The binder covers a largely nonpolar surface of a CheW-like domain-containing protein from Lactobacillales, formed by several strands and bordered by loops and charged side chains. The binder is a 72-residue miniprotein with three helices.

Target sequence: MEQYVIFKSHSQLFAIRVMDVDRVIEARNFIHLPEVEEHILGVYEYQESMVPIIDIRKKLFREYSDHKEDAKVILCQWKGRLLGLFVEDIKGIYYLEETNYEQDLIRSSLKQSYIEKFLKLDDEVVMLLDLNYLFSSTDFDQVQD

Starting binder sequence: HRLSPRARRYVRAIRGAIARVHPNNPEKQIENAAWLFEILSSGEDDLSDEQKIRLYREVMAEVTRQVRRDAQ

Computed backbone of the complex, before any changes:
Amino acid sequence: MEQYVIFKSHSQLFAIRVMDVDRVIEARNFIHLPEVEEHILGVYEYQESMVPIIDIRKKLFREYSDHKEDAKVILCQWKGRLLGLFVEDIKGIYYLEETNYEQDLIRSSLKQSYIEKFLKLDDEVVMLLDLNYLFSSTDFDQVQD
Amino acid sequence: HRLSPRARRYVRAIRGAIARVHPNNPEKQIENAAWLFEILSSGEDDLSDEQKIRLYREVMAEVTRQVRRDAQ
Repeated sequence: MEQYVIFKSHSQLFAIRVMDVDRVIEARNFIHLPEVEEHILGVYEYQESMVPIIDIRKKLFREYSDHKEDAKVILCQWKGRLLGLFVEDIKGIYYLEETNYEQDLIRSSLKQSYIEKFLKLDDEVVMLLDLNYLFSSTDFDQVQD
Repeated sequence: HRLSPRARRYVRAIRGAIARVHPNNPEKQIENAAWLFEILSSGEDDLSDEQKIRLYREVMAEVTRQVRRDAQ
């Protein structure tokens, strides 16, 4: 049984494994990057690392999150580096059980390729994000700098 | 030597970001530039993997050149 960080976006519940989360921070003071893809809000300096900030609602549903002062960034470990997921509505940290349940409405309104598996929180279904699918795995290492 | 328009946009964005984070560390700037490119290019829906690799080479060659020139 694992712990998950749960957030709500576009009326759906998502999860990220706590073991993949560095921390949650306030969504402010990051460097804006003009002329890049719309779901990339900018970059943040953290512990001598440059952390790209992604609007998850825009990435998944092509709708920007509300930029309320309550918005947070979930700092995630991916490929040995940090990236930030900008979210509006963090529900907390929970121990969750895996479920085989699928809701036809969720499938019809959401591409399931970025869902690693389904979890259960009380009577609700939670979708565990597959970060490898969300972000390209193109191998750029053949160019040795 | 002219960069493609897309490469110029990437170079401009990446150079602006890395200069703020590691102003006196060119090796860190280059490392962060590569990481930032990887994340930024993940949203290029109209580019194949091969096109992204060509864009990467173009962008990183120019970023590296500028970083090392500015460090001398």

Helix 2 of the binder lies across the target's V43, M50, P52, W78 and L83. Helix 1 runs past the target's I31, E35 and E45, while helix 3 meets its T138, F140 and V143. All structures and outcomes described here are computed predictions, and none comes from an experiment. Each variant is compared with the parent sequence, the best design up to that point. Mutated positions always belong to the binder.

The first variant combines A to V at position 17, V to K at position 21 and M to H at position 60, and is predicted to be neutral. In helix 1, V17 rests against the target's L33, which alanine only grazes. K21 keeps the contact with the target's M50 and trades E45 for E48 and a hydrogen bond to the Q47 backbone. H60, in helix 3, has no lasting partner. Gains and losses may cancel, and the starting design remains the parent sequence.

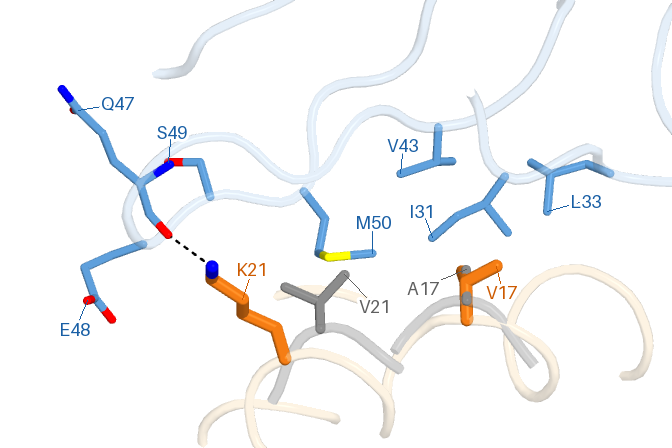
V to K at position 21 and A to V at position 17 near the target's L33, Q47, E48 and M50, with old side chains gray, new ones orange and target residues blue. These views use one predicted model apiece and draw its polar contacts as dashes; the text follows the consensus of the predictions, so the two can differ.

Changing L to E at position 36 is predicted to impair binding severely. The leucine sits in helix 2 against the target's V43, M50 and P52, and with glutamate the complex has no reliable placement. The likely cause is the cost of taking a charge out of water and burying it among nonpolar groups. The leucine stays.

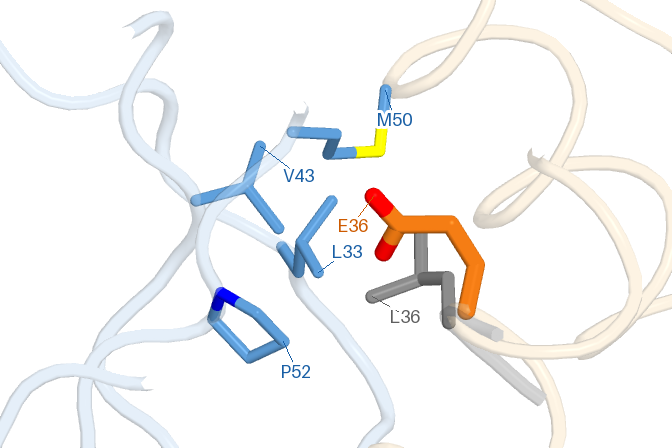
L to E at position 36, overlaid on the parent's pose, with the target's L33, V43, M50 and P52.

In helix 3, Y to W at position 56 is predicted to be harmless, though it brings no gain. Tyrosine touches the target's F140 and V143, whereas tryptophan keeps only F140. Either ring seems an adequate partner for that phenylalanine, and the parent sequence is unchanged.

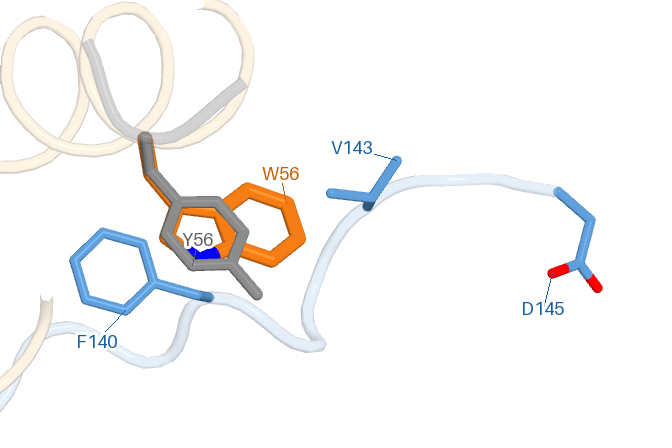
Y to W at position 56 beside the target's F140, V143 and D145.

A variant with R to I at position 20 is predicted to be strongly deleterious. The arginine, in helix 1, lies against the target's I31, so a nonpolar replacement might look suitable, yet the variant finds no dependable binding mode. Arginine can offer its carbon chain to I31 while leaving its charged tip in water, which a short, branched isoleucine cannot imitate. This may be why it fares poorly, and it is dropped.

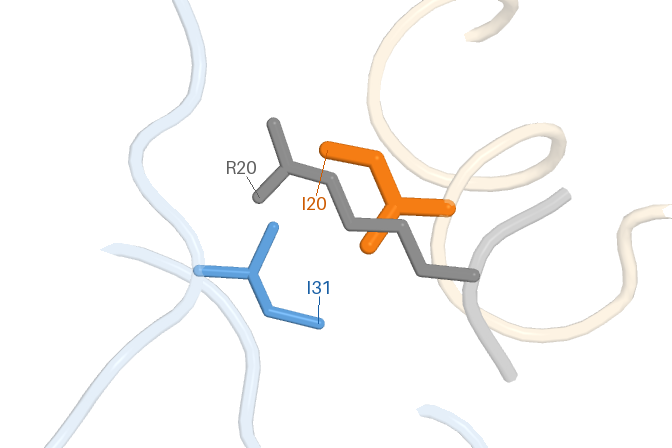
R to I at position 20 next to the target's I31.

The mutation E to F at position 38, in helix 2, is predicted to be neutral. Glutamate forms a salt bridge with the target's K79 and touches F140, while phenylalanine leans on W78 and D139 instead. Elsewhere, the binder's E31 gains a salt bridge to the target's R81, and its D49 loses a hydrogen bond to T138. One set of interactions appears to replace another of similar worth, so E38 is retained.

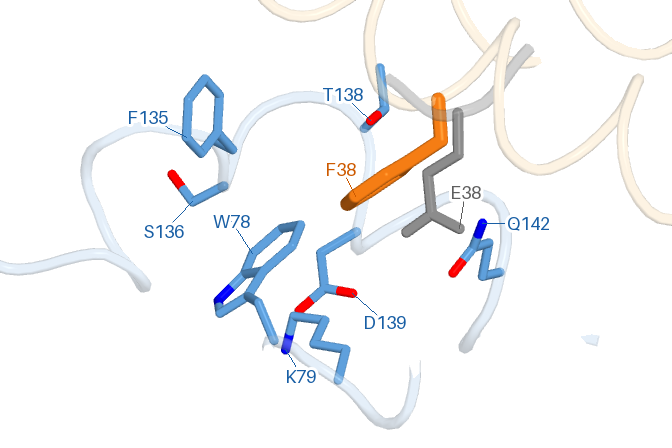
E to F at position 38 among the target's W78, K79, T138 and D139.

Replacing R with Y at position 20 is predicted to impair binding, although less drastically than isoleucine. Again the model cannot place the binder with confidence. Tyrosine has reach and a polar tip, but its rigid, uncharged ring may be a poor substitute for a flexible chain beside the target's I31. It is not adopted.

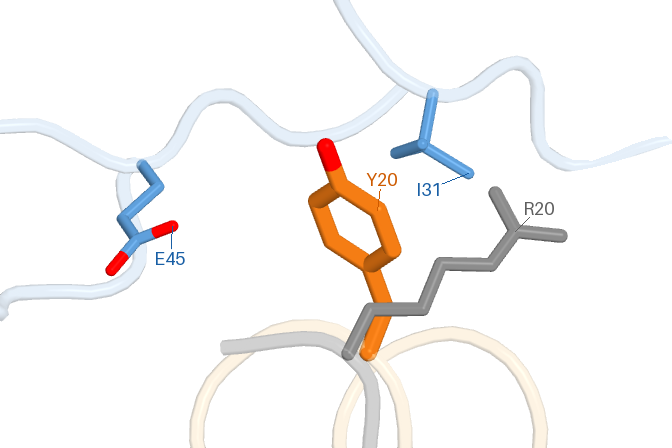
R to Y at position 20 with the target's I31 and E45.

L to Y at position 36 is predicted to be very harmful. No trustworthy complex emerges, probably because the space that leucine fills among the target's V43, M50 and P52 cannot take a large ring with a hydroxyl group. Together with the glutamate variant, this suggests a need for both moderate size and nonpolar character, and L36 remains.

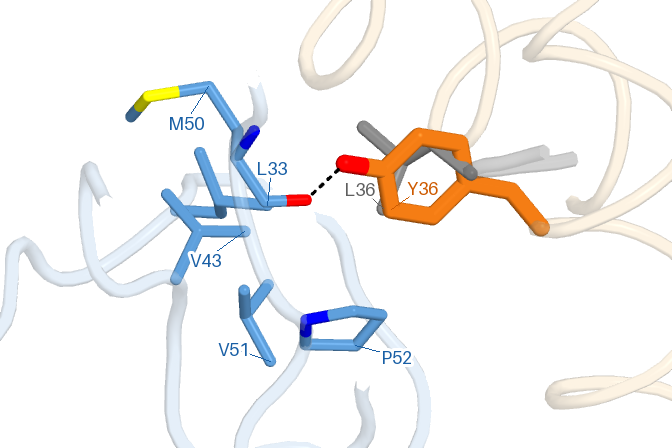
L to Y at position 36 amid the target's L33, V43, M50 and P52.

One turn along helix 2, I to D at position 39 is predicted to impair binding greatly. Isoleucine nestles against the target's P52, W78 and L83, while the aspartate variant has no well-defined position on the target. Aspartate would remove nonpolar surface and put a charge in its place, and it is also a poor helix former. The parent sequence keeps I39.

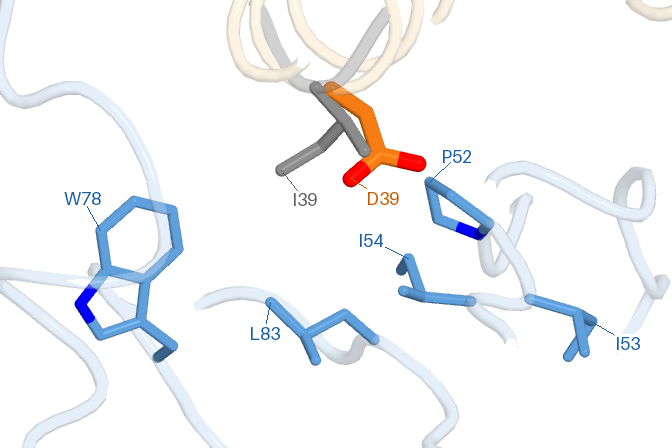
I to D at position 39, overlaid on the parent's pose, with the target's P52, I54, W78 and L83.

Taken together, A to M at position 17, D to N at position 45 and I to T at position 53 are predicted to be highly deleterious. In the parent sequence, A17 lies close to the target's L33, V43 and M50, the loop residue D45 forms a salt bridge with R62, and I53 in helix 3 meets T138 and F140. Crowding, loss of charge and loss of nonpolar surface are all plausible causes, but the variant's structure is too uncertain to separate them. All three mutations are discarded.

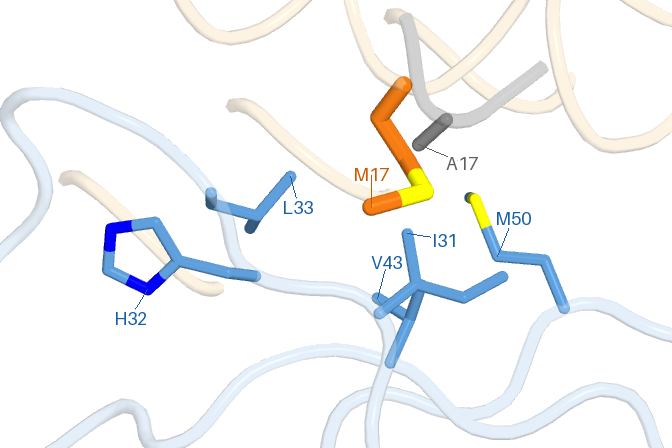
A to M at position 17 near the target's I31, L33, V43 and M50.

Another variant carries V to P at position 21, N to S at position 32 and I to E at position 53, and is predicted to be harmful. Its placement is also unreliable. Proline could distort helix 1 beside the target's E45 and M50, serine may be too short to keep asparagine's hydrogen bond to R81, and glutamate brings a charge toward F140. No single mutation can be blamed, and none is kept.

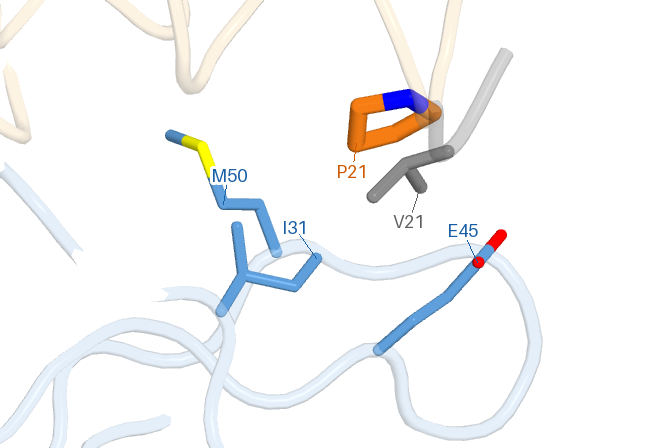
V to P at position 21 beside the target's I31, E45 and M50.

On its own, V to Y at position 21 is predicted to improve binding. Tyrosine contacts the same target residues as valine, E45 and M50, and the binder's I39 additionally reaches the target's I40. The ring may cover this edge of the site more fully, although the largely unchanged contacts do not establish the reason. This variant becomes the parent sequence.

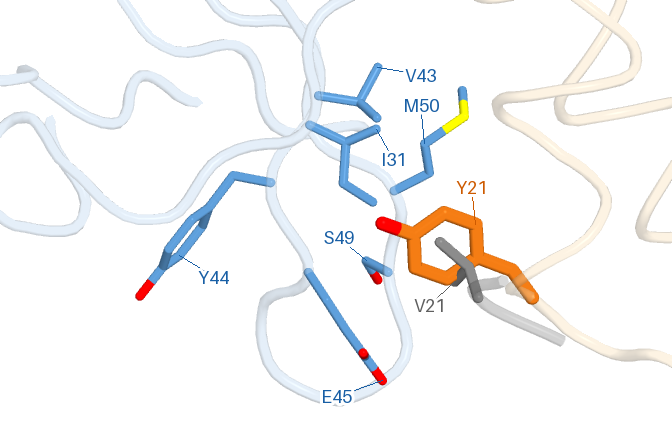
V to Y at position 21 with the target's V43, Y44, E45 and M50.

The combination of A to P at position 17, R to E at position 20 and Y to V at position 21 is predicted to be strongly beneficial. Alanine touches the target's V43 in the parent sequence, whereas P17 settles against I31 and L33, which plausibly suit its compact nonpolar ring. E20 keeps arginine's contact with I31 despite the reversed charge, and the restored V21 still meets E45 and M50. Farther away, the binder's W35 gains a hydrogen bond to the target's L82 backbone, and its E44 is no longer close to the like-charged E37 of the target. The credit belongs to the combination, which is carried forward as the parent sequence.

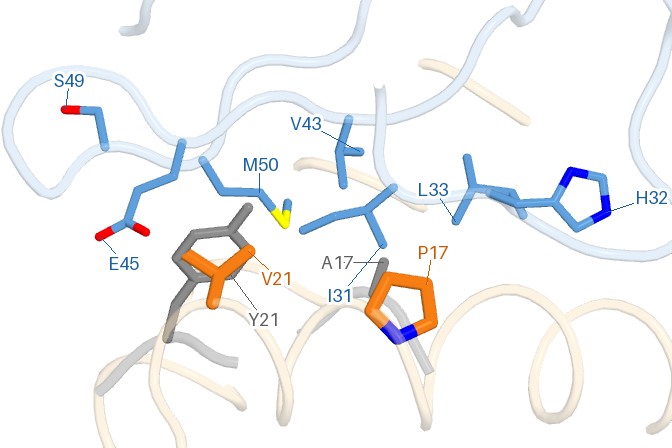
Y to V at position 21 and A to P at position 17 with the target's I31, L33, V43, E45 and M50.

Shortening E to D at position 20 is predicted to impair binding. Aspartate has the same charge but hardly reaches the target's I31, and the binder's R57 also loses contact with V143. Across the residues tried at position 20, a long, flexible side chain with a charged end appears to matter more than the sign of the charge. E20 is kept.

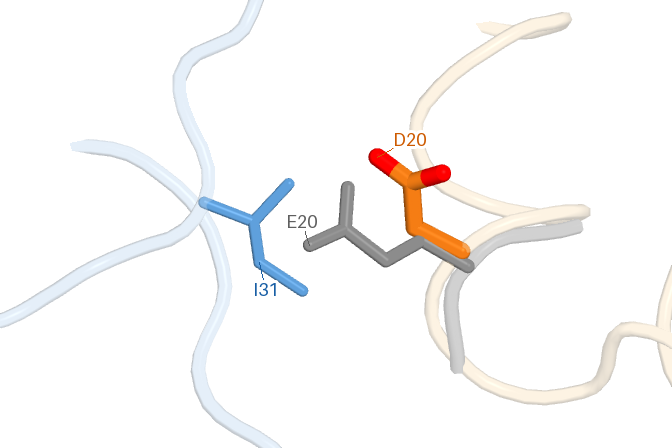
E to D at position 20 next to the target's I31.

In helix 2, N to K at position 32 is predicted to be severely deleterious. Asparagine lies against the target's M50 and hydrogen bonds to R81, while the lysine variant yields no credible arrangement. Lysine is longer, cannot accept a hydrogen bond and would bring a positive charge toward the arginine, any of which could explain the result. The mutation is rejected.

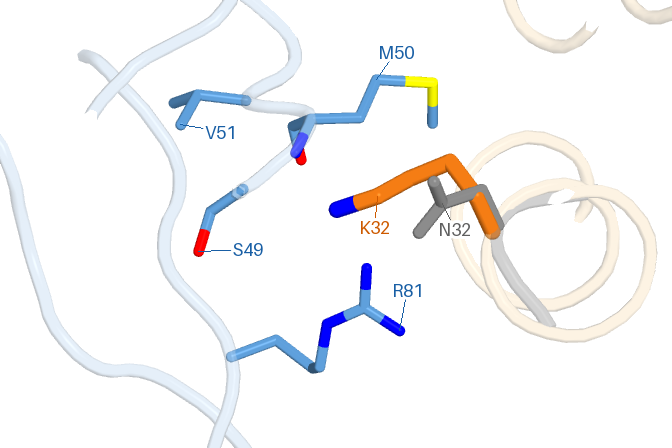
N to K at position 32, overlaid on the parent's pose, with the target's M50 and R81.

The substitution of L to F at position 40 is predicted to be very harmful. Leucine, late in helix 2, fits against the target's V36 and I40, and with phenylalanine the binding mode becomes uncertain. Both side chains are nonpolar, so the bulk and flat shape of the ring are the likelier problem. L40 stays.

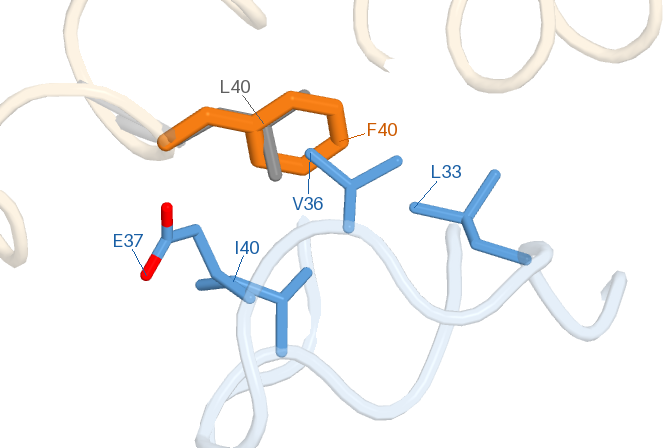
L to F at position 40 near the target's L33, V36, E37 and I40.

With N to V at position 32, the variant is predicted to bind far more weakly, and the model again settles on no clear complex. Valine could in principle touch the target's M50, but it offers R81 no hydrogen bond. Lysine shares that inability to accept one, which suggests that asparagine's amide is important. The parent sequence retains N32.

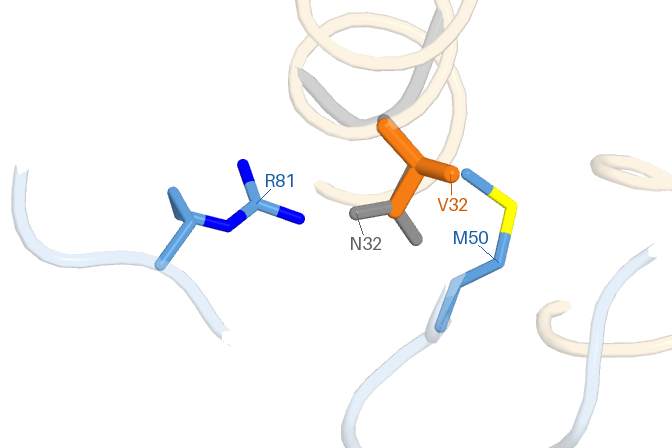
N to V at position 32, overlaid on the parent's pose, with the target's M50 and R81.

Changing W to F at position 35, in helix 2, is predicted to be helpful. Phenylalanine preserves the contacts with the target's P52, W78, R81 and L83, while giving up tryptophan's hydrogen bond to the L82 backbone. The binder's E38 now reaches the target's W78 and its L40 reaches L33, although its R57 leaves V143. The smaller ring may let the helix sit more snugly, outweighing the lost bond. This mutation is kept.

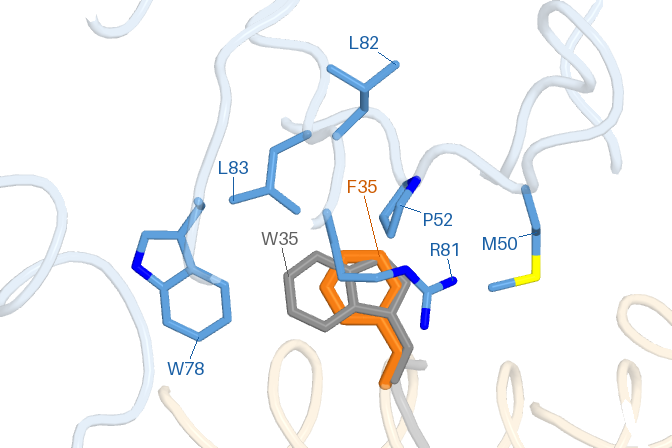
W to F at position 35 among the target's P52, W78, R81, L82 and L83.

That variant is the best design overall. It differs from the start by A to P at position 17, R to E at position 20 and W to F at position 35, and is predicted to bind much better, with a confidently modelled interface.

Final binder sequence: HRLSPRARRYVRAIRGPIAEVHPNNPEKQIENAAFLFEILSSGEDDLSDEQKIRLYREVMAEVTRQVRRDAQ

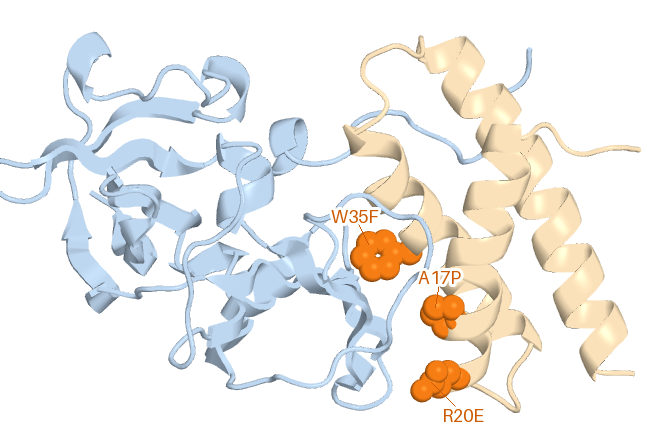
The final complex, with the target pale blue, the binder pale orange and side chains that differ from the start shown as orange spheres.

For this target, the predictions favor a closely fitted nonpolar face on helix 2. The binder's F35 and I39 cover the target's P52, W78 and L83, its L36 meets V43, M50 and P52, and its L40 meets L33, V36 and I40. Phenylalanine is preferred to tryptophan at position 35, and aliphatic side chains suit the other three positions. Beside them, position 32 favors asparagine, which can hydrogen bond to the target's R81.

On helix 1, the predictions favor P17 together with a long, flexible, charged residue at position 20, both against the target's I31. Position 21 accommodates valine or tyrosine over the target's M50. Positions 38 and 56 are more permissive, accepting phenylalanine and tryptophan, respectively, without predicted gain. The changes to avoid are negative charges at positions 36 and 39, larger rings at 36 and 40, lysine or valine at 32, and short or rigid side chains at 20.